User: The target is the CipC-like antibiotic response protein from Dikarya.

Target sequence: MWFTHDSNEAQAHQEVTGGGHKAKISHELIAAAASYEAAKAYEHHVKANGKPANHQKAIELVAALTGGFIDRLAETKGMDEVDKERAKHDANKRAESALSKSGEF

Starting minibinder: SEDEELEKLSIEELLELLIKYGSIGMGKGLSKSQMEFLKRLLLAQLKKNKEPSEKIINILGMAVAAMFEFAKDNGIPLSKVADEVDEIVEEADQ

Predicted starting complex, target first:
């Protein structure tokens, strides 16, 4: 009887039922935070080195800063490669949006 | 209670509060009690919004960013902040 015991599968099923949703929220919060951290790092870079030469260079710098932040987090959180790449994509999208709005000021 | 008050904040009040604490964190740094307040705020908002919109996620991301700044200022590993976010999300789901 492979599904009727009080097994790790029963306990894991309960956790999995809630875990995908909770993991998504946690990853989205971290990605949003990474975009704010990238914006801060971008401002420090500009203060020290001046503005990037053009918009494309600014986008590339922001992407590198968000990716670096996510990489440091993934090192210790045990994120798999799919979750890590999704978090980077989300963080880059949020950071690029913030950069676009900052450029409007 | 204060926790109930935190759940009832309007989007404008929430944003204003997080701009205030984010500004402190970027300047002289958050105190431990301010950091604990941000954790309670995050928990309250996630209990209220089991399916938070992208706008709410972006606003609450300001609190998480302030938590990362606190960790940097205090030599705390960034992974510990991420673990705390996971714990808060789990607690809100109870």
């Amino acid at each position: 009887m492979w599904f009727t015991h009080d097994s790790n599968e029963a306990q894991a099923h309960q956790e999995v039922t809630g875990g995908g949703h909770k993991a998504k929220i946690s990853h989205e919060l971290i990605a949003a935070a990474a975009s704010y951290e990238a914006a801060k790092a971008y401002e420090h870079h500009v203060k020290a080195n001046g503005k990037p030469a053009n918009h494309q260079k600014a986008i590339e710098l922001v992407a590198a800063l968000t990716g670096g932040f996510i990489d440091r987090l993934a090192e210790t959180k045990g994120m798999d490669e799919v979750d890590k790449e999704r978090a980077k994509h989300d963080a880059n999208k949020r950071a690029e949006s913030a950069l676009s709005k900052s450029g409007e000021f | 209670s204060e926790d109930e008050e935190l759940e009832k904040l309007s989007i404008e009040e929430l944003l204003e509060l997080l701009i205030k604490y984010g500004s402190i964190g970027m300047g002289k740094g958050l105190s431990k009690s301010q950091m604990e307040f941000l954790k309670r705020l995050l928990l309250a908002q996630l209990k209220k919004n089991k399916e938070p919109s992208e706008k709410i996620i972006n606003i609450l991301g300001m609190a998480v960013a302030a938590m990362f700044e606190f960790a940097k200022d205090n030599g705390i590993p960034l992974s510990k902040v991420a673990d705390e976010v996971d714990e808060i999300v789990e607690e809100a789901d109870q």

Model: All structures here are computed, so every effect on binding is a prediction rather than a measurement.

User: The first step swaps G to F at position 61 of the binder. What happens?

Model: Predicted binding is far weaker. G61, in the binder's fourth helix, lies just within reach of target L29, A32, A33 and Y36. With phenylalanine there, no reliable complex emerges. Glycine probably lets the helices approach closely, leaving no room for a ring. The starting design remains the incumbent, the best so far.

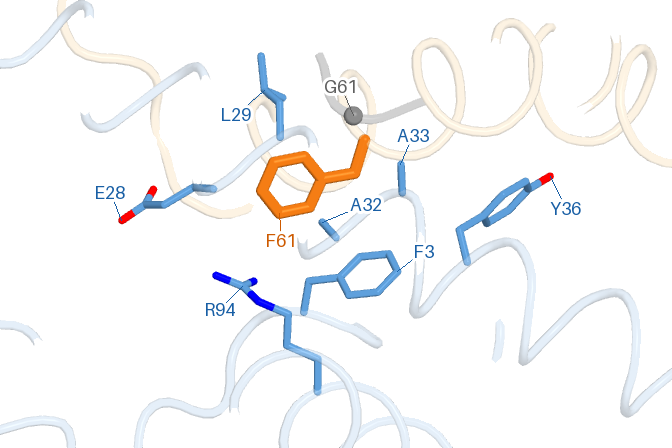
G to F at position 61, with the old residue gray, the new one orange and target residues, including L29, A32, A33 and Y36, blue. The close-ups each come from a single predicted structure, whose polar contacts are dashed; the text goes by what most predictions agree on, which may be fewer bonds.

User: What about P to F at position 52, K to S at 72, E to D at 90 and D to L at 93?

Model: Together they bring a large predicted loss. In the incumbent, loop residue P52 rests on target I25, K72 forms a salt bridge with target E37, and E90 and D93 in helix 5 meet target K22. The variant cannot be placed with confidence, so the blame stays shared.

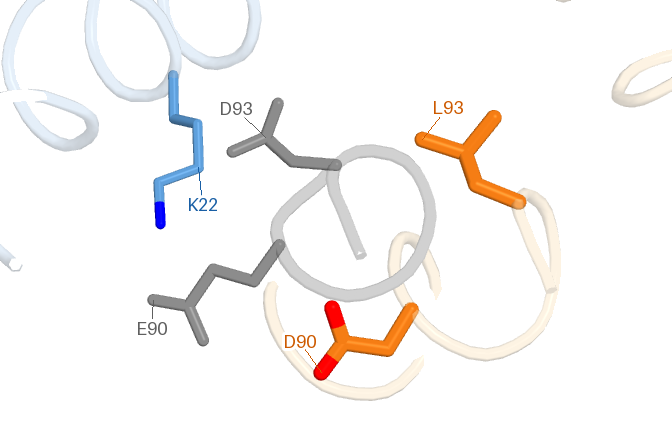
D to L at position 93 and E to D at 90 near target K22, with the variant overlaid on the incumbent's pose.

User: And I to T at position 57?

Model: Predicted affinity holds steady, so the swap is not kept. I57 in helix 4 lies against target E28 and L29, and the smaller, more polar threonine does too. The full bulk of isoleucine seems unnecessary here.

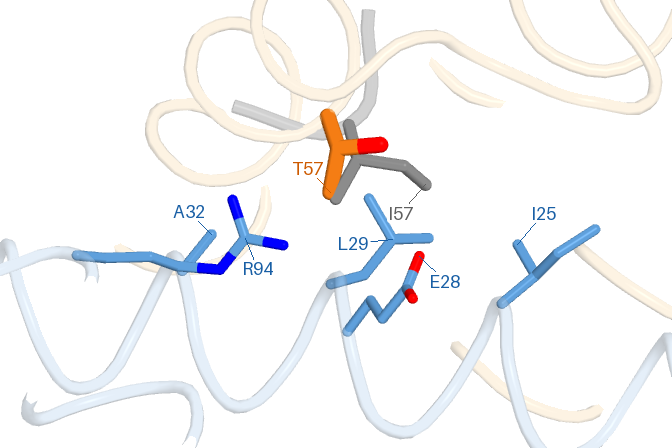
I to T at position 57, beside target E28 and L29.

User: The next step pairs L to I at position 42 with N to D at 58. How does it fare?

Model: Predicted binding is about the same, and the incumbent stays. Binder position 42, in helix 3, gives up a marginal contact with target L29. In helix 4, D58 keeps the backbone hydrogen bond to target Y36 and turns a hydrogen bond with target R94 into a salt bridge. Binder F68 also reaches target I30, without a net benefit.

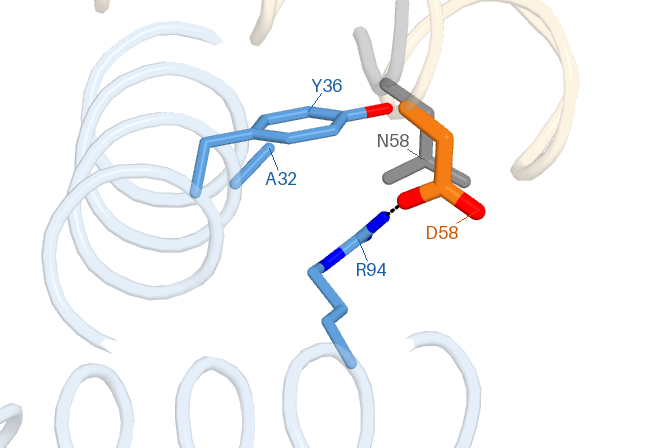
N to D at position 58, with target A32, Y36 and R94.

User: What follows from L to R at position 42, F to D at 68, K to I at 72 and E to Q at 90?

Model: Predicted affinity falls sharply, and no dependable pose remains. F68 in helix 4 normally nestles against target A33, F69 and L73, a nonpolar patch that should suit aspartate poorly. The swaps also remove K72's charge beside target E37 and alter the residues near target L29 and K22, so the cause is not isolated.

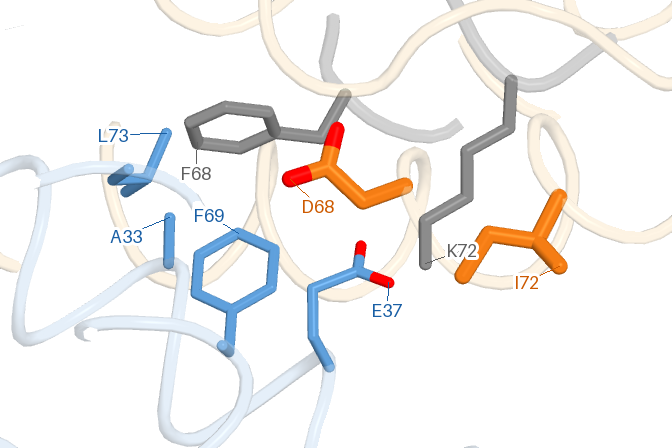
F to D at position 68 and K to I at 72, overlaid on the incumbent's pose near target A33, E37, F69 and L73.

User: How about E to D at position 54 with G to L at 61?

Model: The predicted loss is large. Binder E54, in helix 4, only grazes target R94, whereas G61 faces the target helix around A32 and A33. As with phenylalanine at 61, there is no convincing complex, which points to crowding by leucine, though the swap at 54 may contribute.

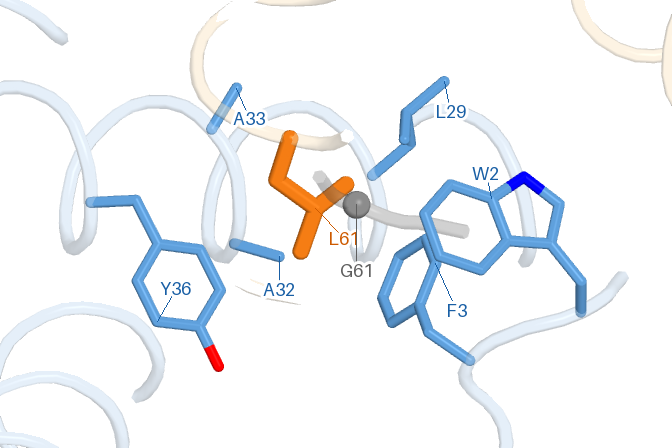
G to L at position 61, facing target L29, A32, A33 and Y36.

User: Suppose the swaps are A to L at position 65, F to Y at 68, L to Y at 78 and D to E at 83.

Model: Binding is predicted to be much weaker. Binder A65 and F68 originally sit against target A33, L78 in helix 5 meets target F69, and D83 pairs with target K77. Every replacement is larger and might overfill a snug interface, but the variant has no trustworthy pose to show where.

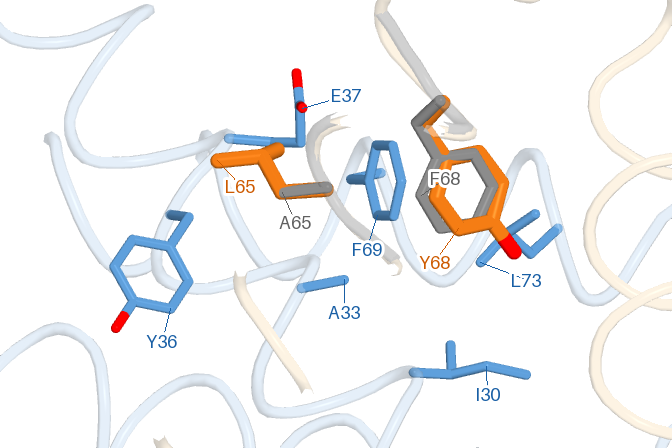
A to L at position 65 and F to Y at 68, superimposed on the incumbent's pose by target A33, F69 and L73.

User: What does N to D at position 58 do alone?

Model: It leaves predicted affinity essentially unchanged and is not adopted. D58 again forms a salt bridge with target R94, this time losing the backbone hydrogen bond to target Y36, while binder V85 picks up target S26. An added charge pair need not help, perhaps because both charges must shed water.

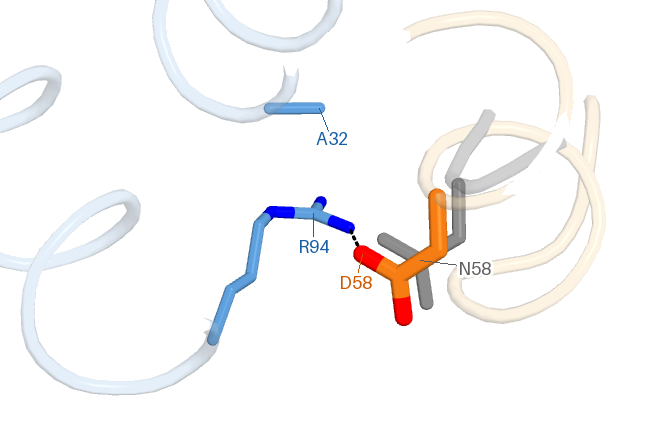
N to D at position 58, near target A32 and R94.

User: And A to V at position 82?

Model: There is no clear predicted gain or loss, so alanine stays. A82 in helix 5 leans on target K77, while valine only brushes target I30 and L73. Binder F68 and V85 both gain contact with target I30, suggesting an even trade in packing.

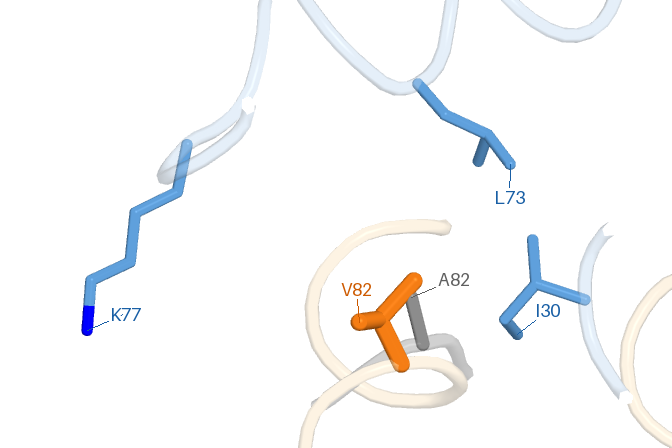
A to V at position 82, among target I30, L73 and K77.

User: What comes of E to Q at position 51?

Model: Predicted binding is level with the incumbent, which is still the starting design. This binder loop residue rests against target H21 as glutamate and only skims it as glutamine. Neither the charge nor the closer contact appears essential.

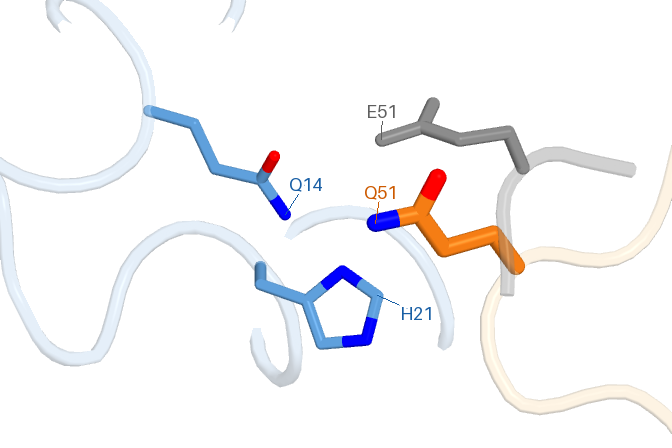
E to Q at position 51, with target Q14 and H21.

User: This step combines K to P at position 50, K to E at 55, N to D at 58 and M to F at 62. What is the result?

Model: Predicted binding is stronger, and all four swaps enter the new incumbent. P50 loses the loop's backbone hydrogen bond to target H21, and position 55 has no lasting target contact either way. D58 bridges to target R94, while F62 takes over methionine's place against target Y36, where an aromatic partner may fit better.

Elsewhere, binder M26 gains a backbone hydrogen bond to target K40, binder L60 and F68 gain packing with target L29 and I30 respectively, and binder E90 eases off target K22. The swap at 58 is neutral alone, so the others probably matter, but none can be singled out.

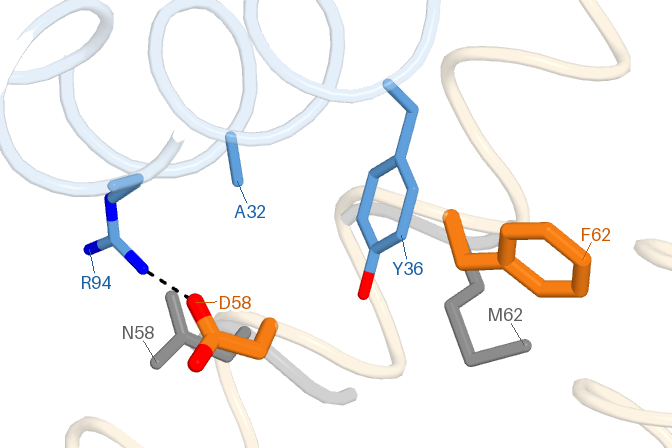
N to D at position 58 and M to F at 62, beside target A32, Y36 and R94.

User: What about V to Y at position 85 with V to E at 89?

Model: Predicted affinity falls steeply. In helix 5, V85 touches target L29, and V89 touches target K22 and I25. The variant finds no reliable placement, plausibly because a bulky ring and a charge are poor substitutes for compact nonpolar side chains here.

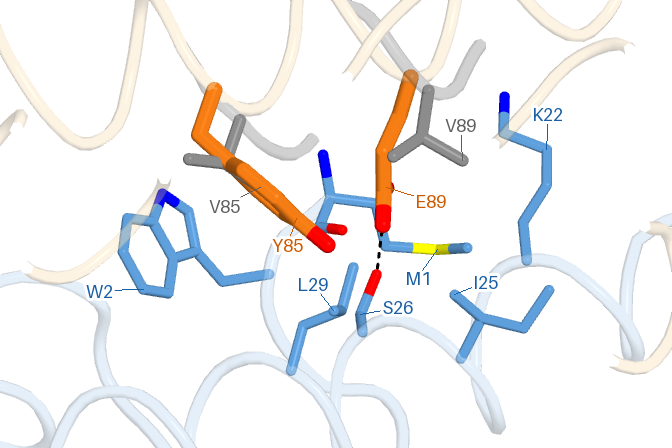
V to Y at position 85 and V to E at 89, near target K22, I25, S26 and L29.

User: And S to G at position 79?

Model: This is a predicted gain, and the swap carries forward. S79 in helix 5 lies against target T76 and K77, whereas glycine makes a backbone hydrogen bond to T76. Binder P77 now meets T76 too, and binder L78 adds target R72 and L73. Removing the side chain apparently lets this stretch settle closer.

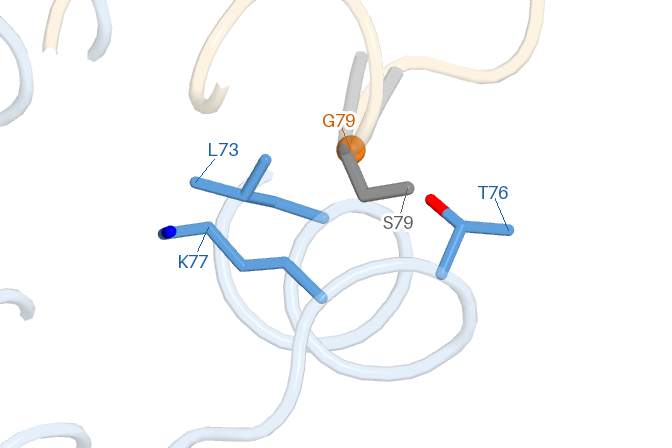
S to G at position 79, with target L73, T76 and K77.

User: How do P to N at position 50, D to E at 58, F to W at 68 and E to Q at 90 fare?

Model: Predicted binding is weaker. Binder N50 restores the backbone hydrogen bond to target H21, but E58 loses the salt bridge to target R94, and position 90 stays barely in reach of target K22. W68 keeps phenylalanine's contacts and adds target A34 and E37. Meanwhile, binder L78 loses its packing with target R72 and L73, as does binder E69 with target K40. The larger ring may prop its neighbors away, though this step cannot establish that.

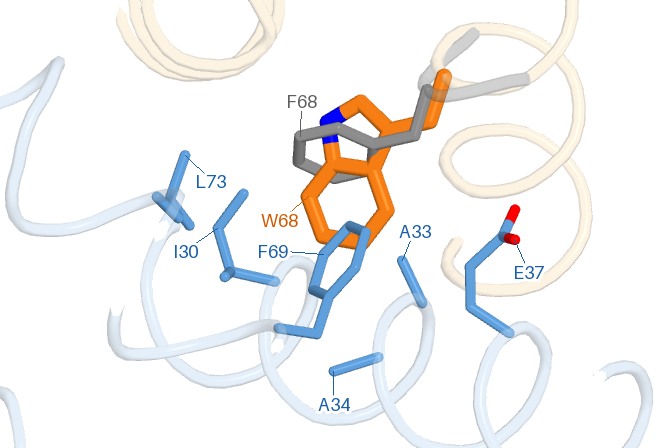
F to W at position 68, against target I30, A33, A34, E37, F69 and L73.

User: What happens with M to L at position 26 and F to L at 68?

Model: A large predicted loss follows. M26 in helix 2 lies against target Y36 and K40, with a backbone hydrogen bond to K40, while L26 merely grazes target E37 and K40. L68 retains target F69 but lets go of I30, A33 and L73. Packing also disappears between binder E69 and target K40, and between binder L78 and target R72. Leucine seems to lack the reach for either site, although their shares of the loss are unknown.

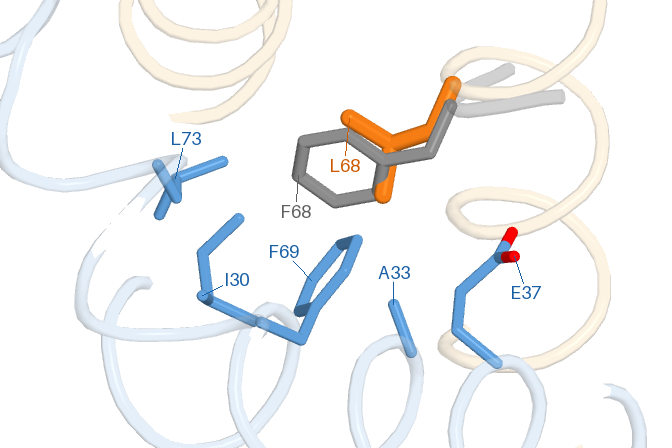
F to L at position 68, with target I30, A33, F69 and L73.

User: And S to N at position 53 with E to K at 69?

Model: Predicted affinity falls. Binder loop position 53 has no stable target contact before or after. E69 in helix 4 forms a salt bridge with target K40 despite lying near the negative target E37, and lysine hardly touches either. That lost bridge is a likely cause, though binder M26 and E51 also lose their packing with target Y36 and H21 respectively.

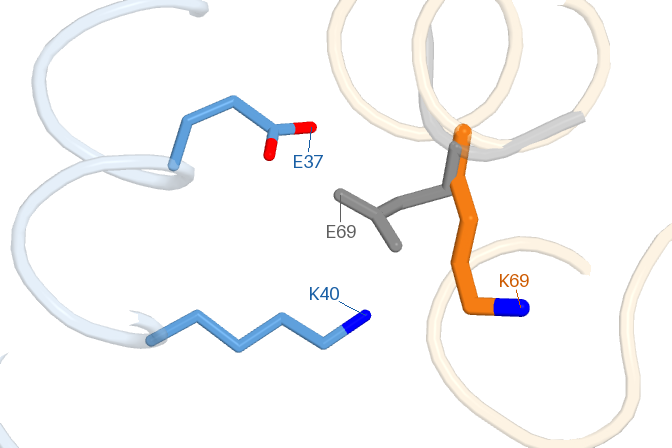
E to K at position 69, near target E37 and K40.

User: What about E to L at position 54, D to M at 58, E to Y at 69 and G to R at 79?

Model: Predicted binding is far weaker, with no credible pose. The swaps remove the binder's acids near target R94 and K40, including the salt bridges from D58 and E69, and put a long side chain where G79 approaches target T76. Any of these could contribute.

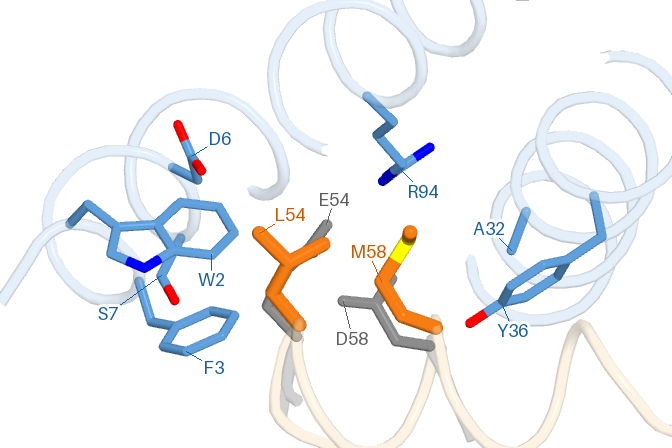
D to M at position 58 and E to L at 54, with target residues including Y36 and R94.

User: How does E to Q at position 69 with D to Y at 83 turn out?

Model: The pair gives a predicted loss. Binder Q69 holds target K40 with a hydrogen bond in place of a salt bridge, and Y83 only brushes target K77, which D83 pairs with. The target's lysines seem to prefer acidic partners, although the two effects are not separated.

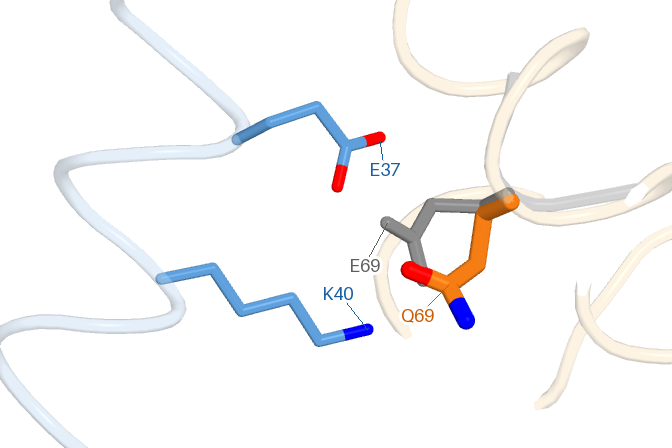
E to Q at position 69, beside target E37 and K40.

User: And G to E at position 27 with F to Y at 70?

Model: Predicted affinity rises, making this the incumbent. Neither binder position, 27 in helix 2 or 70 in helix 4, keeps up contact with the target before or after. Binder P50 gains a backbone hydrogen bond to target H21, while D58 loses its backbone bond to target Y36. These contacts do not explain the gain.

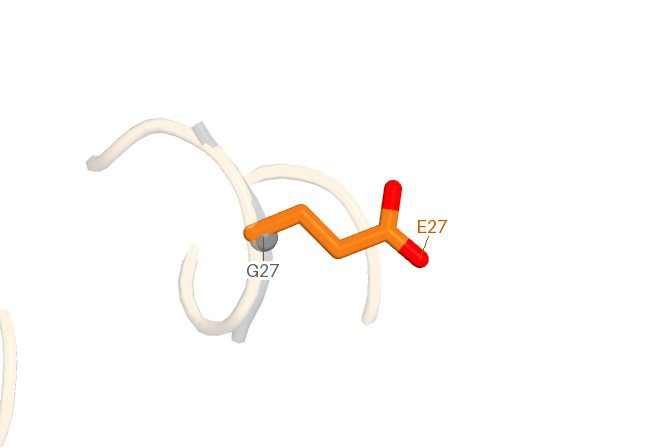
G to E at position 27, with no target residue near enough to draw.

User: Which design is best overall?

Model: The current incumbent, whose modeled interface is confident and whose predicted binding is far stronger than the starting design's. It carries G to E at position 27, K to P at 50, K to E at 55, N to D at 58, M to F at 62, F to Y at 70 and S to G at 79.

Final sequence: SEDEELEKLSIEELLELLIKYGSIGMEKGLSKSQMEFLKRLLLAQLKKNPEPSEEIIDILGFAVAAMFEYAKDNGIPLGKVADEVDEIVEEADQ

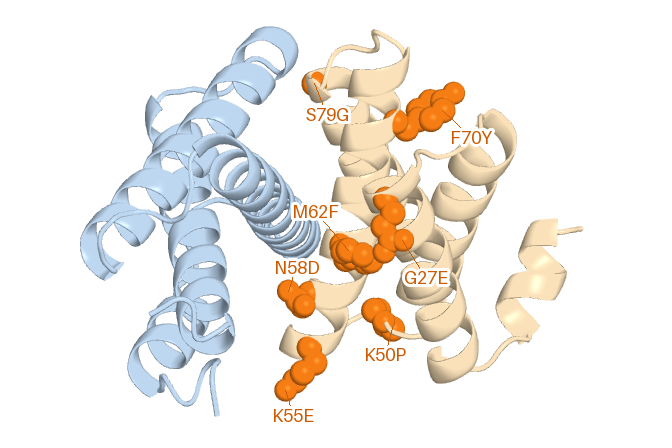
The whole final complex, with the target pale blue, the binder pale orange and side chains that differ from the start as orange spheres.

User: What does this target want from a binder?

Model: The predictions favor a close nonpolar fit. Binder F68 covers target I30, A33, F69 and L73, with binder L78 alongside. Binder M26 and F62 meet target Y36, and compact valines at 85 and 89 face target L29 and I25. Glycine is favored at binder positions 61 and 79, apparently for close approach.

Around that core, the predictions favor keeping acids at binder 69 and 83, opposite target K40 and K77, while either aspartate or asparagine at 58 suits target R94. Binder positions 51, 57 and 82 tolerate the modest swaps tried. The clearest thing to avoid is bulk at 61. Combined swaps also argue, less directly, against replacing F68, adding bulk at 85 or charge at 89, and removing the acids that face the target's lysines.